A nanobody against glycine cleavage system protein H

The surface this nanobody covers on glycine cleavage system protein H from Victivallis vadensis consists of an exposed stretch of β-strand, the loops around it and neighbouring helices. It mixes charged side chains with aromatic and aliphatic ones. The structures and effects described here are all model-based predictions, and none has been tested experimentally.

Target sequence: MKLYCKEHLWLERRGNDWLLGLTDYAIAMLGEIIWLEFSNSLDCEQGTAIVTLESSKIAWEIVSPVTAEVIEWNPRLQDDPGLLNRSPEQQGWFCRLRNVQPDPSVWMPCEAYLNYTEGL

Starting nanobody: QVQLQESGGGLVQAGGSLRLSCAASGRTDSIVFLGWFRQAPGTEREFVAAIFWTLGSKYYADSVKGRFTISIDKAKNTVYLQMNSLKPEDTAVYYCAAKNSDDLFSVPAYWGQGTQVTVSS

Backbone model:
């Protein structure tokens, strides 16, 4: 099950855990990612900063869309920010989370997200 | 429709600070993000900063990163731009803008009237 929010993050269930990352749509908007930094916290609270990205023109401060326990930050992405451009929705995940309860007022299925971005 | 009302512009010395405010009214549930653009004489309007309405993720142009901070008060439907370490290059008319789209380079659907910021050397 993969869910999307209006801030262009995706959330994908993996057993009892969830992966969190940035959509293809967001990456197309940002262009080439030249730098990123994780907060590297063991927990995240909704609305607190978790990732900072820089492209050639824009700095983006991403806040957490959920409150959860952080099990792992993606070490491949930490070593290779360009992975986010090459594979944003597969290998370019930010972190693996536990104890996520997606709020249905925030999270939508793929078809709804495609309709949302098409109307943008 | 959405109406945007700006305030906080003025004259300030280089190195100083200003805080701009933009109050949104009307049908604010259709807004994807609120942000600021600026235009100096003889130049094209340029993006400054934006904040997503829903969760508060923020964007900044590289020219203002680390000096400007955008924030939102949802209870007041108001976005703020805290501008620190101001430089003469920051002199411009600052426009509040709102979009039902998050394409930073597309034309915003709603604009304020603009507020002048002048930074003297």
């Amino acid at each position: 099950m993969k869910l999307y929010c209006k801030e262009h993050l995706w959330l994908e269930r993996r057993g009892n855990d969830w992966l969190l990352g940035l959509t293809d749509y967001a990456i197309a908007m940002l262009g080439e990612i030249i730098w990123l930094e994780f907060s590297n916290s063991l927990d995240c609270e909704q609305g607190t900063a978790i990732v900072t990205l820089e492209s050639s023109k824009i700095a983006w401060e991403i806040v957490s869309p959920v409150t959860a326990e952080v099990i792992e930050w993606n070490p491949r992405l930490q070593d290779d920010p360009g992975l986010l451009n090459r594979s944003p929705e597969q290998q370019g995940w930010f972190c693996r989370l536990r104890n996520v309860q997606p709020d249905p007022s925030v999270w939508m299925p793929c078809e709804a997200y495609l309709n949302y971005t098409e109307g943008l | 429709q959405v109406q945007l009302q700006e305030s906080g512009g003025g004259l300030v010395q280089a190195g100083g600070s200003l805080r701009l405010s933009c109050a949104a009214s009307g049908r604010t549930d259709s807004i994807v993000f609120l942000g600021w653009f600026r235009q100096a004489p003889g130049t094209e309007r340029e993006f400054v900063a934006a904040i997503f309405w829903t969760l508060g993720s923020k964007y900044y142009a590289d020219s203002v990163k680390g000096r400007f901070t955008i924030s939102i008060d949802k209870a007041k439907n108001t976005v703020y731009l805290q501008m620190n370490s101001l430089k003469p290059e920051d002199t411009a008319v600052y426009y509040c803008a709102a979009k039902n789209s998050d394409d930073l380079f597309s034309v915003p659907a709603y604009w304020g009237q603009g507020t002048q910021v002048t930074v003297s050397s």

Residues are numbered sequentially along each chain, not by an antibody scheme. At the outset, the binder's CDR2 lies against target Glu7 and the strand around Trp60, while CDR3 reaches toward target His8 and Tyr25. Each candidate is made from the best design so far, the incumbent, and compared with it.

The first candidate changes binder Tyr59 to His, in CDR2, where the tyrosine rests against target Met29, Ile58 and Trp60. The variant is predicted to engage the target less strongly than the starting design, which stays. It cannot be placed reliably on the target, but a smaller, more polar ring is plausibly a poor partner for this hydrophobic patch.

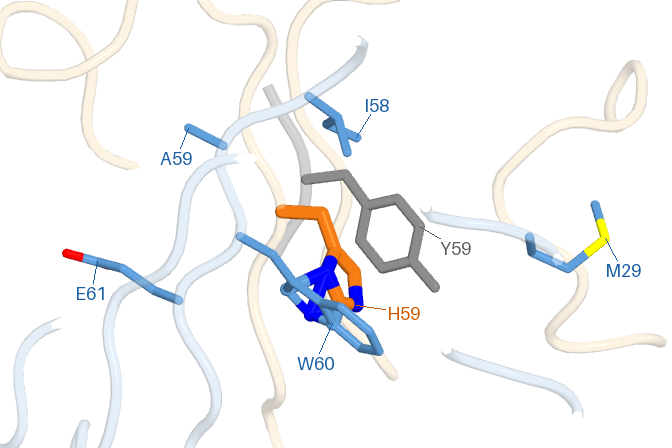
Binder Tyr59 to His near target Met29, Ile58 and Trp60, with the old side chain gray, the new one orange and target residues blue. Each close-up shows one of several predicted models, with close polar atoms joined by dashes; some don't hold up in repeat predictions, and the text doesn't count them.

Next comes Phe52 to Leu, replacing a CDR2 ring that contacts target Glu7, His8 and Trp60. Affinity is estimated to be lower than the incumbent's, and the substitution is dropped. No dependable binding mode emerges. Leucine is still hydrophobic, so the size or flat face of the phenyl ring may be what matters here.

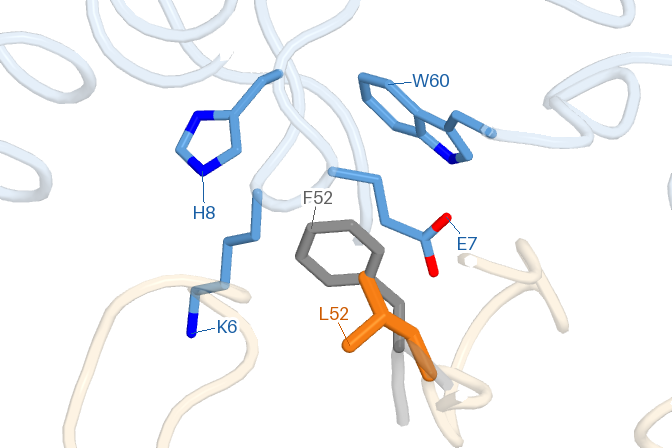
Binder Phe52 to Leu, with target Lys6, Glu7, His8 and Trp60.

Two CDR2 substitutions then arrive together, Thr54 to Ser and Ser57 to Gly. Both old residues hydrogen-bond to target Glu7, Ser57 through backbone and side chain alike, and Ser57 also bonds to the backbone of target Val63. The variant is expected to gain affinity and becomes the incumbent. Ser54 and the Gly57 backbone still hold Glu7, although the Ser57 side-chain bonds are gone. Binder Phe105 picks up target Ile58, while binder Tyr59 and Lys65 lose contact with target Met29 and Glu54, respectively. Smaller residues may let the loop settle more comfortably, but neither substitution can be credited alone.

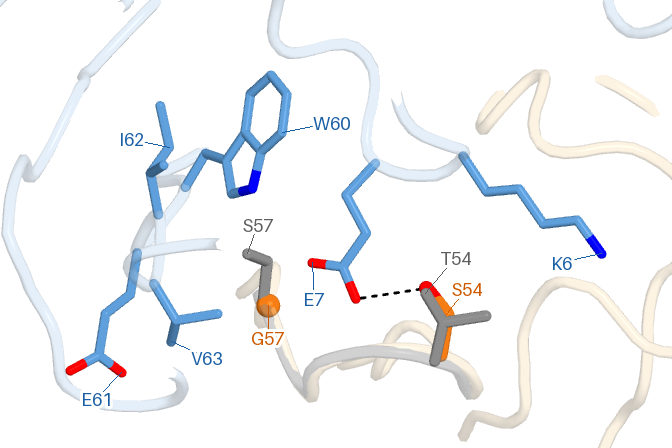
Binder Thr54 to Ser and Ser57 to Gly, with target Lys6, Glu7 and Trp60 through Val63.

In CDR3, Asp102 goes to Thr. The aspartate hydrogen-bonds to target His8 and Tyr25 and lies against His8 and Met29. The modelled complex suggests much looser binding, so the incumbent stands. Threonine contacts and bonds to target His8 and Tyr116, and binder Tyr59 gains a bond to target Trp60. Losing the link to Tyr25 may be the cost in this setting.

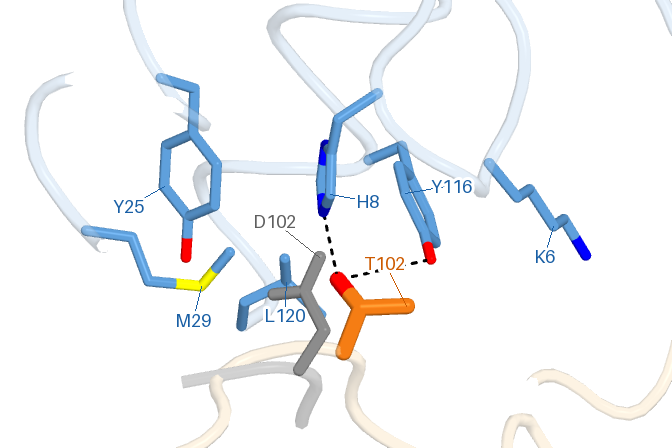
Binder Asp102 to Thr, with target His8, Tyr25, Met29 and Tyr116.

The next substitution is Tyr59 to Leu, where the tyrosine now touches target Ile58 and Trp60. Predicted binding is greatly enhanced, and this candidate takes over. Leucine rests on Trp60, and binder Val32 meets target Leu120. Binder Asp102 loses its bond to target Tyr25, and binder Phe105 leaves target Ile58. Read alongside the histidine result, this suggests that the patch prefers a compact, wholly nonpolar side chain and needs no ring.

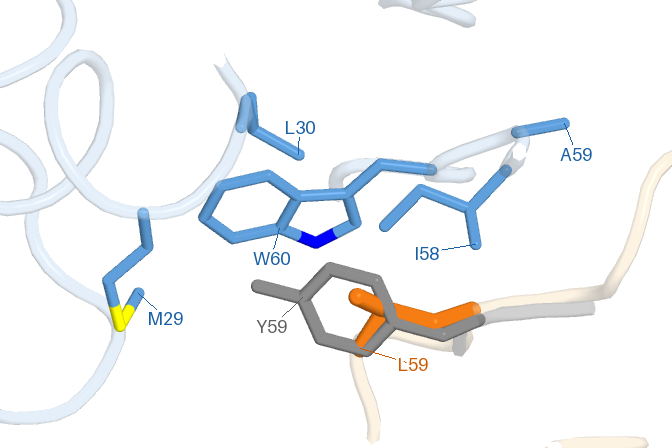
Binder Tyr59 to Leu, with target Met29, Leu30, Ile58, Ala59 and Trp60.

Binder Lys58, in CDR2, pairs backbone to backbone with target Glu61 and also forms a salt bridge with it. With Lys58 to Ile, the binder is predicted to engage the target far less strongly, and lysine is retained. The backbone bond survives but the salt bridge does not, which points to the charge pair as an important contribution.

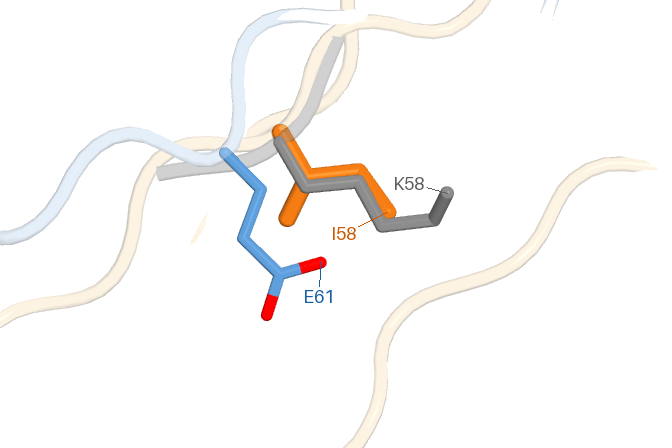
Binder Lys58 to Ile beside target Glu61.

Lys58 to Trp puts a large aromatic group in place of the same partner of target Glu61. Estimated affinity is far below the incumbent's, so this is not kept. The model finds no convincing placement for it. Like isoleucine, tryptophan offers the carboxylate no positive charge, and its bulk may add to the difficulty.

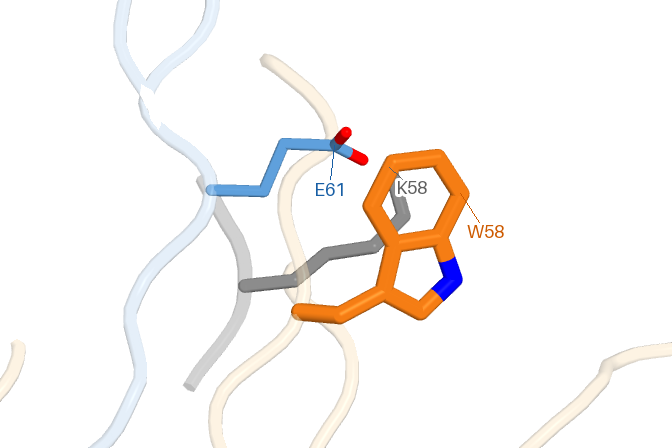
Binder Lys58 to Trp beside target Glu61.

Phe105 to Leu alters a CDR3 residue that at this stage only grazes target Leu120. The variant is expected to keep about the same affinity, and the incumbent stays. Leucine makes no persistent target contact. Binder Ser101 rather than Val32 now meets target Leu120, and binder Asp102 contacts and bonds to target His8. Position 105 seems to contribute little in this arrangement.

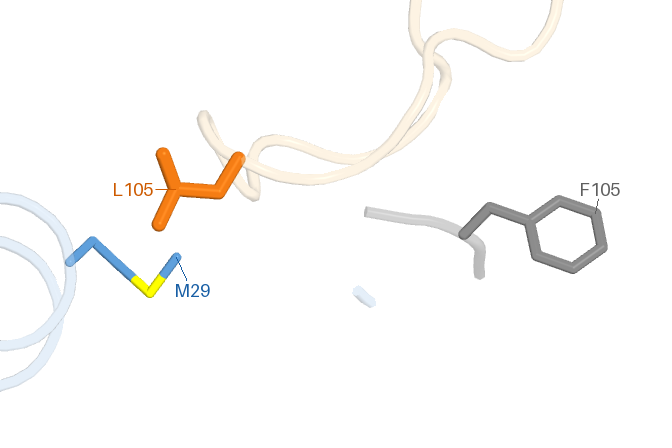
Binder Phe105 to Leu near target Met29, with the old binder laid onto the new pose.

Back in CDR2, Gly56 to Tyr adds a side chain where the backbone hydrogen-bonds to target Glu7. The modelling suggests that this loosens binding greatly, and glycine stays. No well-defined complex is obtained. The turn may need a backbone conformation that glycine adopts easily, or may have no room for a large side chain.

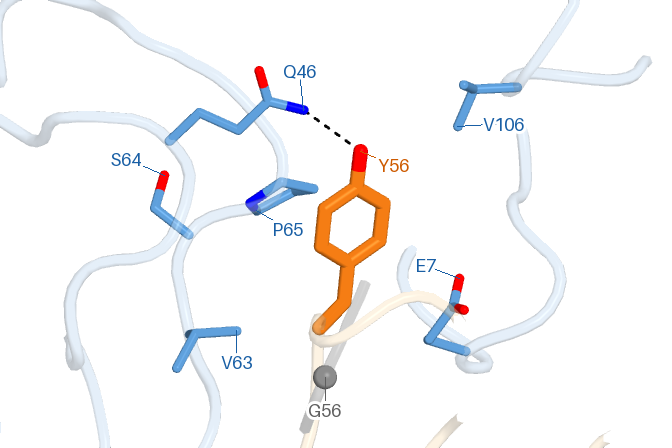
Binder Gly56 to Tyr, with target Glu7, Gln46, Val63, Ser64, Pro65 and Val106.

Its neighbour Leu55 also gives a backbone bond to target Glu7, and nestles against Glu7, Gln46 and Pro65. Following Leu55 to Lys, computed binding is sharply reduced, and the candidate is set aside. Its position on the target is uncertain. A lysine near a glutamate might look attractive, but this site probably depends on the nonpolar fit of a branched side chain.

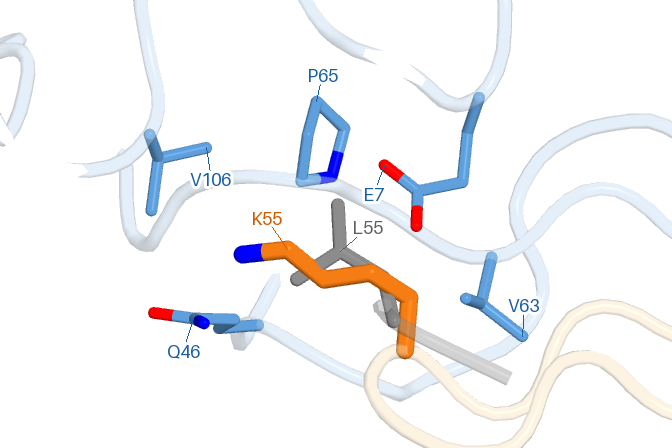
Binder Leu55 to Lys, with target Glu7, Gln46, Val63, Pro65 and Val106.

Lys99 to Leu replaces a CDR3 residue that lies against target Leu120. The variant is predicted to engage the target more strongly and becomes the incumbent. Leu99 has no lasting contact with the target, and binder Val32 also loses Leu120, so the contacts do not explain the gain. An effect on the shape of CDR3 is one possibility.

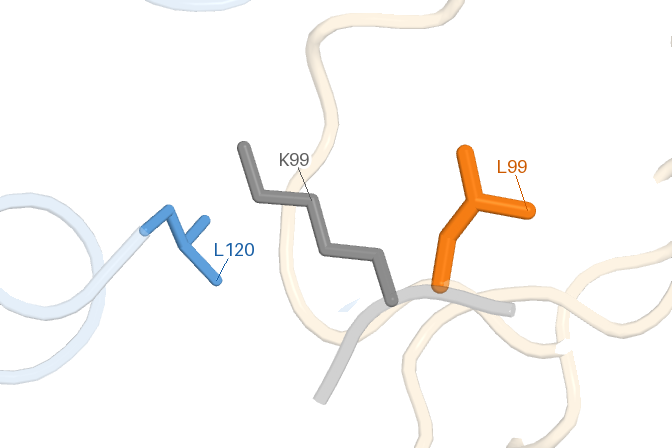
Binder Lys99 to Leu near target Leu120.

Asp102 to Thr now returns, in a binder carrying Leu59 and Leu99. Here the aspartate hydrogen-bonds to target His8 and touches His8, Tyr25 and Leu120. Affinity is estimated to be higher than the incumbent's, and the substitution is carried forward. Threonine sits against target His8, Tyr25, Tyr116 and Thr117 and bonds to Tyr25, as does the backbone of binder Asp103. Binder Phe105 reaches target Lys57, while binder Asp62 loses its backbone bond to that residue. Earlier, this substitution removed a bond to Tyr25, whereas now it supplies one, which may explain the reversal.

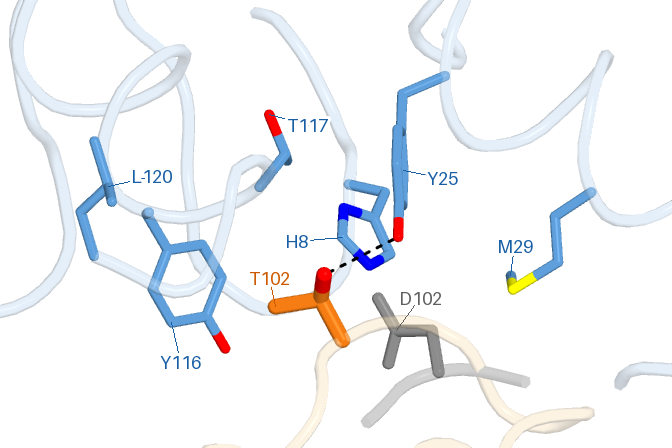
Binder Asp102 to Thr, with target His8, Tyr25, Met29, Tyr116, Thr117 and Leu120.

The next candidate is Gly57 to Lys, at a CDR2 residue whose backbone bonds to target Glu7. It is expected to lose a great deal of affinity and is not adopted. The model cannot settle on a bound arrangement. Serine was accommodated here in the starting design, so the likely problem is the length or charge of lysine.

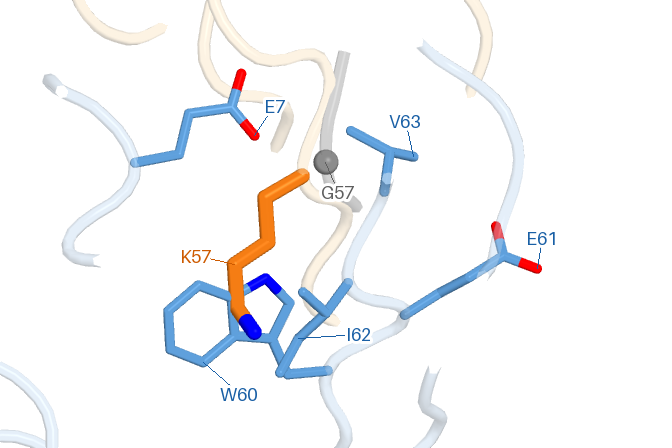
Binder Gly57 to Lys, with the variant laid onto the earlier design's pose beside target Glu7 and Trp60 through Val63.

Leu59 to Asp replaces a side chain currently resting on target Ile58 and Trp60. The modelling suggests far looser binding, and leucine remains. There is no trustworthy complex to inspect, but burying a carboxylate against these hydrophobic residues should be costly, in keeping with the other variants at this position.

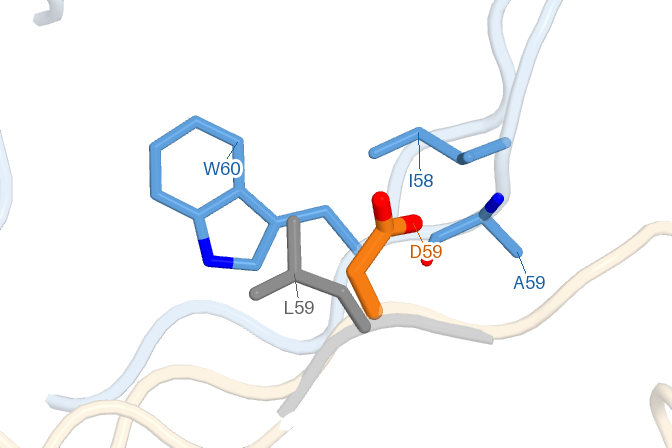
Binder Leu59 to Asp, with the variant laid onto the earlier design's pose beside target Ile58, Ala59 and Trp60.

Gly56 to Arg revisits the turn, where the glycine backbone still bonds to target Glu7. Predicted binding is greatly reduced, and the incumbent holds. Arginine only brushes target Glu7 and Val63, and the backbone bonds from binder positions 56 and 57 to Glu7 both disappear. Binder Phe52 loses target His8 and binder Leu55 loses target Gln46, although binder Asp103 gains target Met29. As with tyrosine, a large side chain appears to disrupt the turn, even when its charge complements the glutamate.

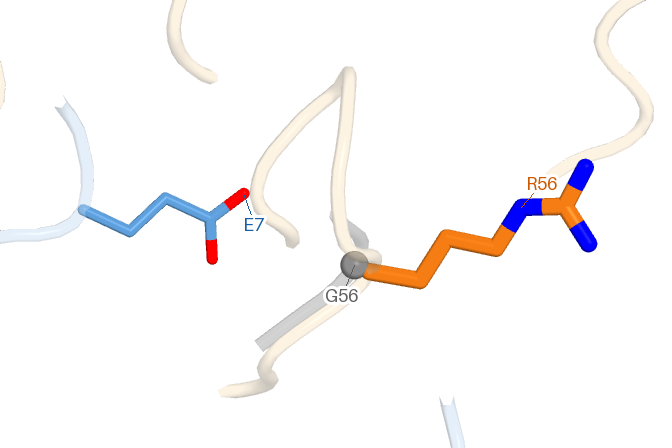
Binder Gly56 to Arg beside target Glu7.

The best design overall carries Thr54 to Ser, Ser57 to Gly, Tyr59 to Leu, Lys99 to Leu and Asp102 to Thr. It is predicted to bind far better than the starting nanobody, with a confidently modelled interface.

Final nanobody: QVQLQESGGGLVQAGGSLRLSCAASGRTDSIVFLGWFRQAPGTEREFVAAIFWSLGGKLYADSVKGRFTISIDKAKNTVYLQMNSLKPEDTAVYYCAALNSTDLFSVPAYWGQGTQVTVSS

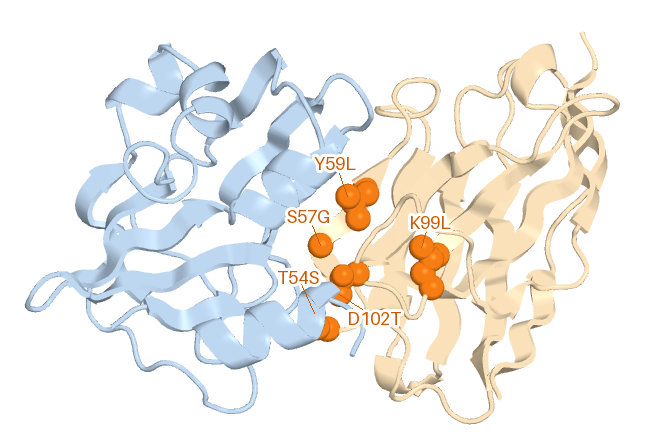
The final complex, with the target pale blue, the binder pale orange and the side chains that differ from the start as orange spheres.

The predictions favor a compact CDR2 turn that wraps target Glu7 in hydrogen bonds from the Ser54 side chain and the backbone of binder residues 55 to 57. They favor glycine at 56, a small residue at 57, and nonpolar packing on either side: Phe52 against target His8 and Trp60, Leu55 against target Gln46 and Pro65, and Leu59 against target Ile58 and Trp60. Along the target's strand, binder Lys58 supplies a positive charge for Glu61. The framework adds a backbone bond from Tyr60 to target Ala59 and a salt bridge from Lys65 to target Glu54, though neither position was varied.

In CDR3, the predictions favor leucine at 99 and a small hydroxyl-bearing threonine at 102 that reaches target Tyr25, the latter only once Leu59 and Leu99 are both in place. They argue against bulky side chains at 56 and 57, lysine at 55, polar or charged residues at 59, and giving up the ring at 52 or the charge at 58.